Reshaping a minibinder against a CinA family protein

The target was a CinA family protein from Pseudomonadota, possibly one domain of the full protein.

Target sequence: MSQSEHKQPESRQHKPGPPEQDITEQELRDLAEQLGQCLVANKVKLASAESCTGGWIAKIITDIPGSSAWFTGSVVCYSNESKQSLLDVRADTLAEFGAVSGETVLEMSDGLFAHTDADIVVSVSGIAGPGGGSEDKPVGLVWLSWGKRDKTVIANPFHFAGDREAVRKQSIRQALEELLDLMVCD

The starting binder, 90 residues long: KTVKIKAPADVEDVRLLLKNKKGEETAMRKIPKPDDDDDDDAYIDVDFELPDDDDEYDGVLLLKSKGSDSFERYRLKIDNAEIISMDYQR

The site combined a helical surface, including the target's Glu103, Leu106, Glu107 and Asp110, with a neighbouring strand running from Val153 to Pro157. The binder's third strand lay alongside that strand, joined to it by backbone hydrogen bonds. Every structure here was computed, and every verdict on binding came from a predicted score for the interface, with nothing measured. In each round a script made one or two swaps in the parent, the best design up to that point.

Round one changed the binder's Asp47 to Leu, at a fourth-strand position with no consistent target contact. The variant was far inferior by the score, and it could not be placed reliably on the target. The contacts did not explain the loss.

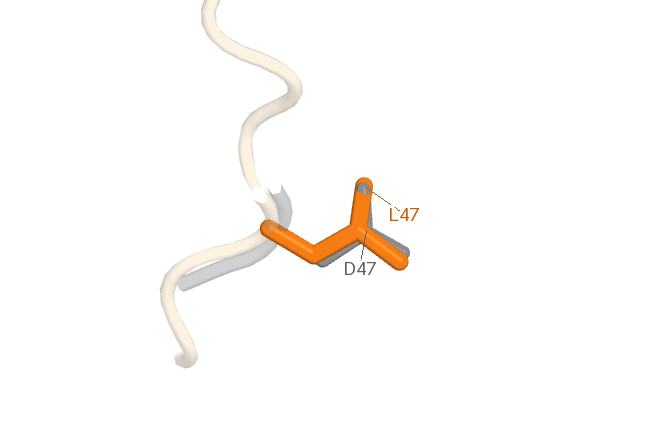
Asp47 to Leu, with no target residue near enough to draw; close-ups show the old side chain in gray, the new one in orange and target residues in blue. Each close-up shows one of several predicted models, with close polar atoms joined by dashes; the discussion ignores those that don't recur across predictions.

Round two took the binder's Ala27 to Thr. The alanine sat in the third strand, its backbone hydrogen-bonded to that of the target's Ala155. By the score, this design was greatly inferior, and its placement was uncertain. Threonine branches right beside the backbone, so it may have crowded the paired strands.

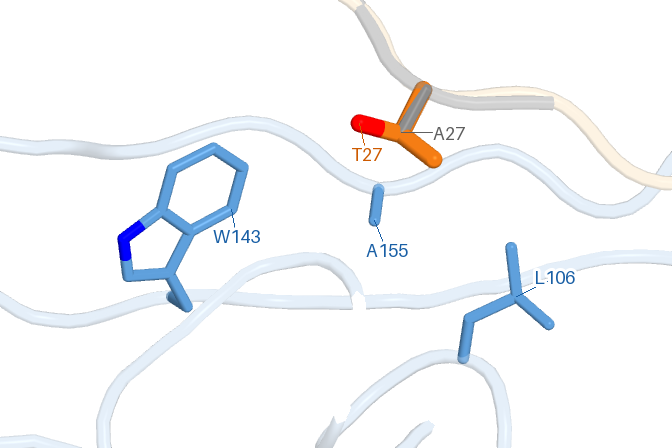
Ala27 to Thr, with the target's Leu106, Trp143 and Ala155.

In round three the swap was Asp53 to Ser, in a binder loop with no lasting hold on the target. The score hardly moved, and the parent stayed. Serine made no regular contact either, suggesting that this charge mattered little.

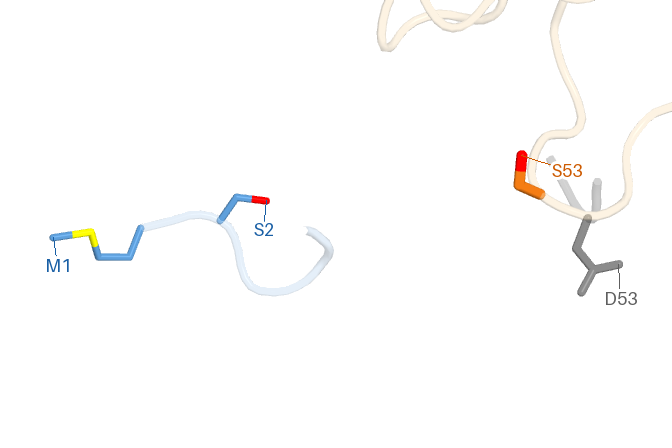
Asp53 to Ser, with the target's Met1 and Ser2.

Round four changed Arg29 to Tyr in the binder's third strand. The arginine rested against the target's Leu106, Asp110 and Val153, with a salt bridge to Asp110 and a backbone bond to Val153. The variant was superior by the score and became the parent. The binder shifted, setting the tyrosine against the target's Thr152 and Ile154. The binder's Met28 left Thr152 to meet Gly102 and Glu103, and took over the backbone bond to Ala155 from Ala27, while the binder's Thr26 lost its hydrogen bond to Asn156. A broad ring may have suited this partly nonpolar surface, though the shifted strand pairing could also account for the gain.

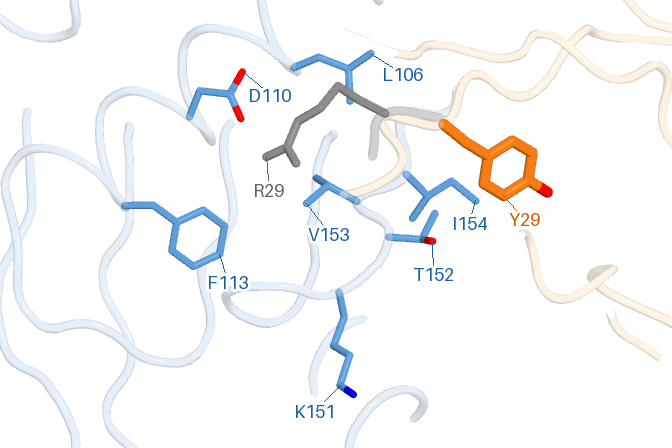
Arg29 to Tyr, with target residues including Leu106, Asp110, Thr152, Val153 and Ile154.

Round five combined Asp13 to Tyr with Glu25 to Phe. The binder's Asp13, in the second strand, lay near the like charge of the target's Asp110, and its Glu25, in the third, grazed Pro157 and His159. The pair proved far inferior by the score. No dependable binding arrangement emerged, and neither swap could be blamed individually.

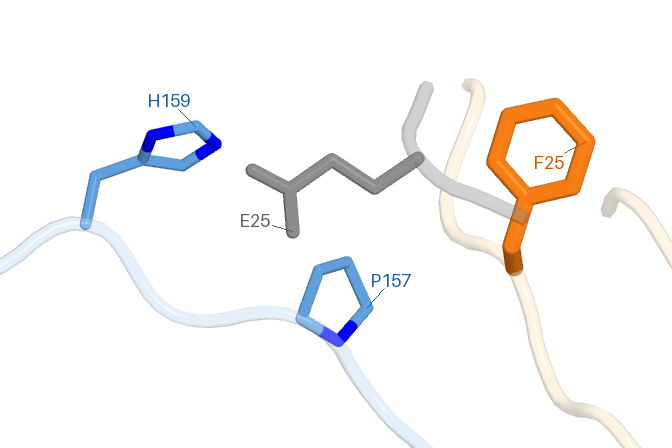
Glu25 to Phe, with the variant laid onto the parent's pose, beside the target's Pro157 and His159.

Round six paired Arg15 to Tyr with Tyr29 to Ile. The binder's second-strand Arg15 formed a salt bridge with the target's Glu107, and its Tyr29 lay against Thr152 and Ile154. The score rated the result markedly inferior. Tyr15 met Leu106 and hydrogen-bonded to Glu107, Ile29 only brushed its target neighbours, and the binder's Arg73 picked up a salt bridge to Glu96. Losing the charge pair at 15, the ring's broad contact at 29, or both could have been responsible.

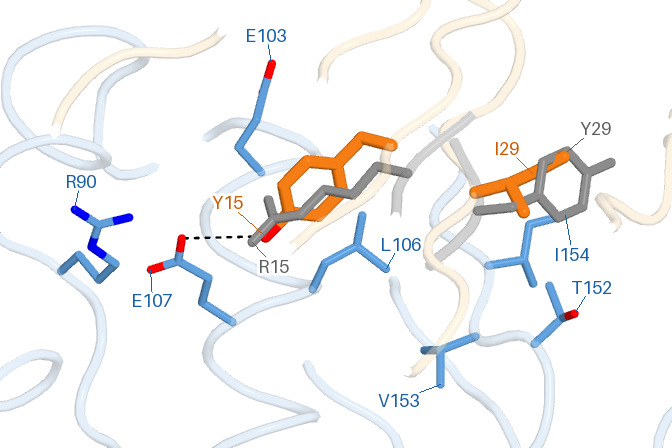
Arg15 to Tyr and Tyr29 to Ile, with target residues including Leu106, Glu107, Thr152 and Ile154.

Round seven tried Ala27 to Val. In this parent the binder's alanine only skimmed the target's Ile154, Ala155 and Asn156. The variant came out far inferior by the score, with no trustworthy placement. Valine is shaped like threonine but has no hydroxyl, which suggested that bulk mattered here more than polarity.

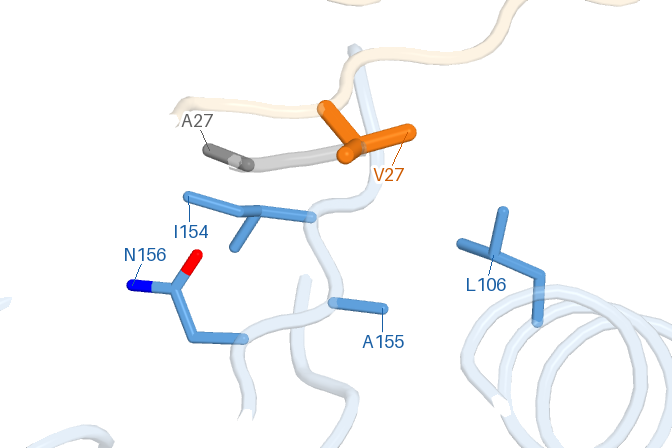
Ala27 to Val, with the variant laid onto the parent's pose, beside the target's Leu106, Ile154, Ala155 and Asn156.

Round eight changed Leu62 to Arg in the binder's fifth strand, where the leucine had no regular target partner. By the score this design was superior, so it took over as parent. The arginine lay against the target's Phe97, and as the binder moved, its Lys30 reached Leu106 and its Arg73 formed a salt bridge with Glu96. Arginine's length and flat, charged tip probably suited an aromatic ring in acidic surroundings.

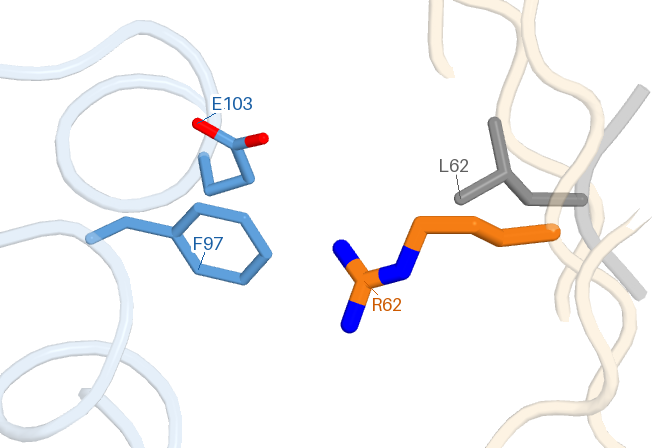
Leu62 to Arg, with the target's Phe97 and Glu103.

Round nine made two swaps, Leu17 to His and Ile31 to Arg. The binder's Leu17, in the second strand, had no stable target contact, and its Ile31, in a loop, just reached the target's Thr152. Together they were superior by the score, and both were carried forward. The binder settled in a different position, with His17 hydrogen-bonded to the target's Glu103 and Arg31 in a salt bridge with Asp110. Each gave an acidic group a polar partner, a plausible source of the gain, but neither was tested alone.

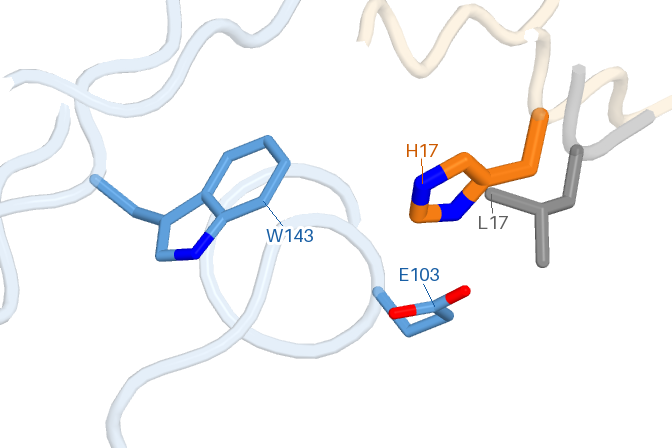
Leu17 to His, with the target's Glu103 and Trp143.

Round ten took the binder's Arg62 to Ile, replacing the side chain that leaned on the target's Phe97. The score placed this variant far below the parent. Isoleucine still touched Phe97, but other contacts rearranged. The binder's Arg15 stopped lying against Glu107 and met Thr93 and Glu103, its Glu25 left Trp143, and its Glu12 paired with Arg90. Since leucine and isoleucine were both inferior to arginine, reach or positive charge seemed to matter more than a nonpolar touch.

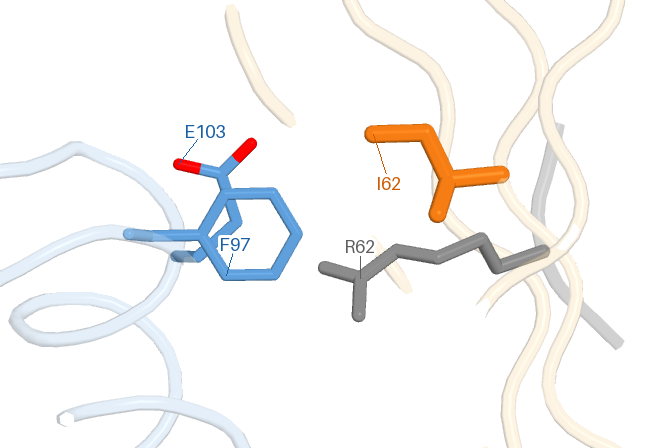
Arg62 to Ile, with the target's Phe97 and Glu103.

In round eleven the swap was Lys33 to Asn. This binder loop lysine lay against the target's Asp150 and formed a salt bridge with it. The design was about level with the parent by the score and was not kept. Asparagine held no consistent contact, so the bridge apparently contributed little, as is common for charge pairs exposed to water.

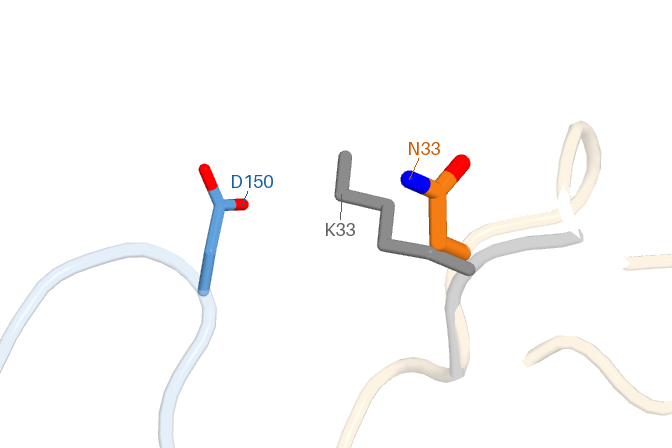
Lys33 to Asn, with the target's Asp150.

Round twelve joined Ala27 to Tyr with Lys64 to Glu. The binder's Ala27 now sat against the target's Gly102, with its backbone bonded to Ala155 again, while Lys64, in the fifth strand, grazed Arg90. The combination was much inferior by the score. Tyr27 kept the backbone bond and touched Gly102, Glu103, Leu106 and Trp143, and Glu64 found no steady partner. Meanwhile the binder's His17 lost its bond to Glu103, its Glu25 left Trp143, and its Asp69 lost a backbone hydrogen bond to Arg90. The ring may have wedged the surfaces apart, though the charge reversal at 64 could have contributed.

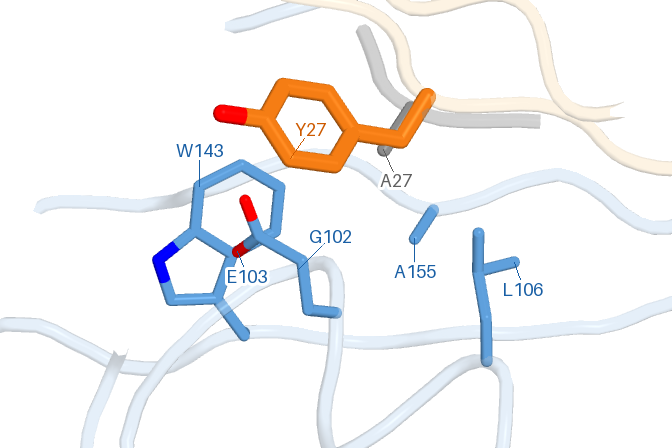
Ala27 to Tyr, with the target's Gly102, Glu103, Leu106, Trp143 and Ala155.

Round thirteen changed Ser70 to Leu, in a binder loop that lightly touched the target's Arg90. The score was essentially unchanged, and so the parent remained. Leucine made no lasting contact, presumably finding no nonpolar surface to cover.

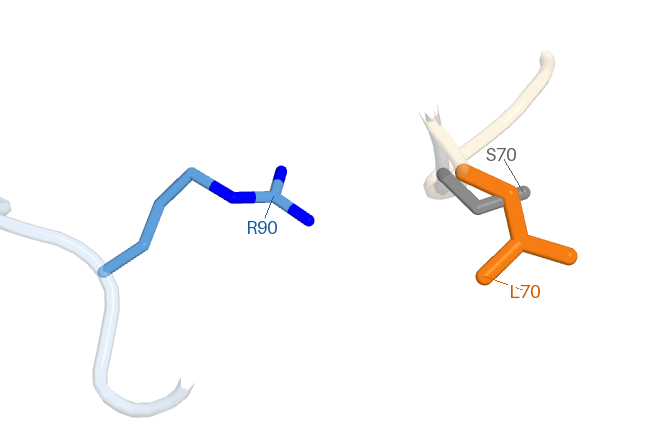
Ser70 to Leu, with the target's Arg90.

Round fourteen tried Ala27 to Val in the current parent, where the binder's alanine met the target's Gly102 and Ala155. By the score it was far inferior. Valine kept both contacts and added Leu106 and Trp143, and the binder's Asp13 moved away from the like-charged Asp110. These apparent gains did not help, which fitted the idea of a space too tight for more than a methyl group.

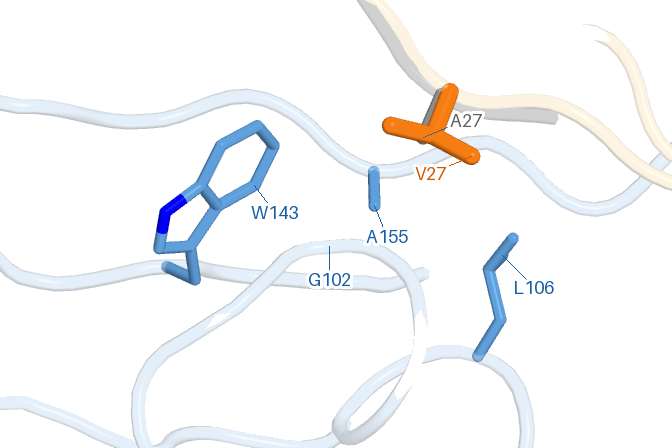
Ala27 to Val, with the target's Gly102, Leu106, Trp143 and Ala155.

Round fifteen changed Arg73 to Ala in the binder's sixth strand, where the arginine formed a salt bridge with the target's Glu96. Variant and parent were comparable by the score, and the parent stood. Alanine made no regular contact, while the binder's Arg31 came to rest against Asp110. The bridge to Glu96 appeared dispensable.

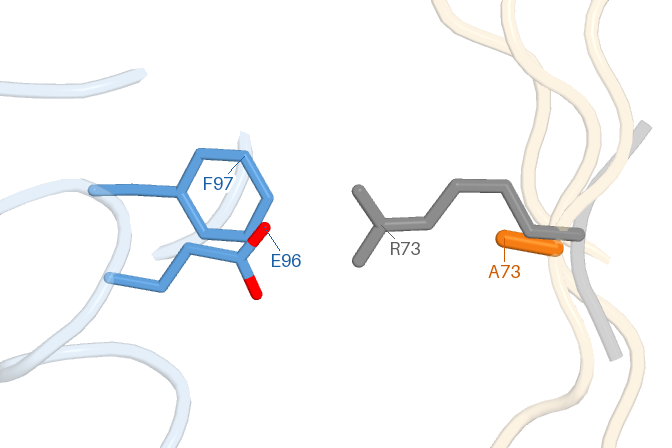
Arg73 to Ala, with the target's Glu96 and Phe97.

The best design overall came from round nine and carried Leu17 to His, Arg29 to Tyr, Ile31 to Arg and Leu62 to Arg. It was far superior to the start by the score, with a confidently predicted interface.

Its sequence: KTVKIKAPADVEDVRLHLKNKKGEETAMYKRPKPDDDDDDDAYIDVDFELPDDDDEYDGVLRLKSKGSDSFERYRLKIDNAEIISMDYQR

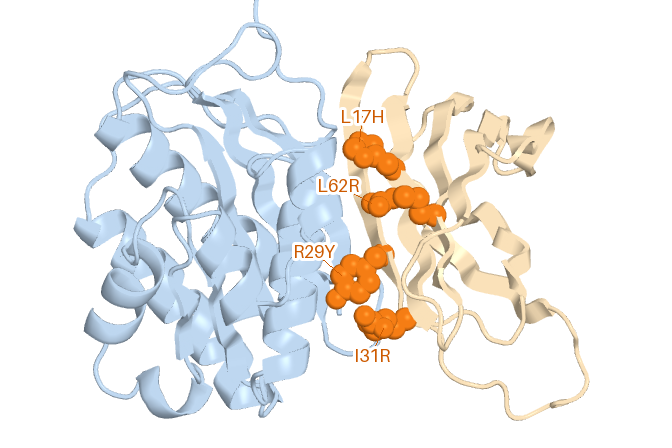
The whole final complex, with the target in pale blue, the binder in pale orange and side chains that differ from the start as orange spheres.

Against this target, the predictions favored a binder strand paired with the target's strand, through backbone bonds from binder positions 27 and 29 to Ala155 and Val153. They favored alanine at 27, facing Gly102, and tyrosine at 29, which in the best design covered Leu106 and Val153 and hydrogen-bonded to Asp110. Along the acidic helix they favored positive or hydrogen-bonding partners, with the binder's Arg15 at Glu107, His17 at Glu103 and Arg31 at Asp110, although none of these was tested singly. Against the target's Phe97 they preferred arginine at binder position 62.

The binder's salt bridges from 33 and 73 looked optional, and positions 53 and 70 tolerated the swaps tried. The predictions argued against larger side chains at 27, leucine or isoleucine at 62, and leucine at 47. More tentatively, they disfavored rings at 13 and 25 together, and tyrosine at 15 combined with isoleucine at 29.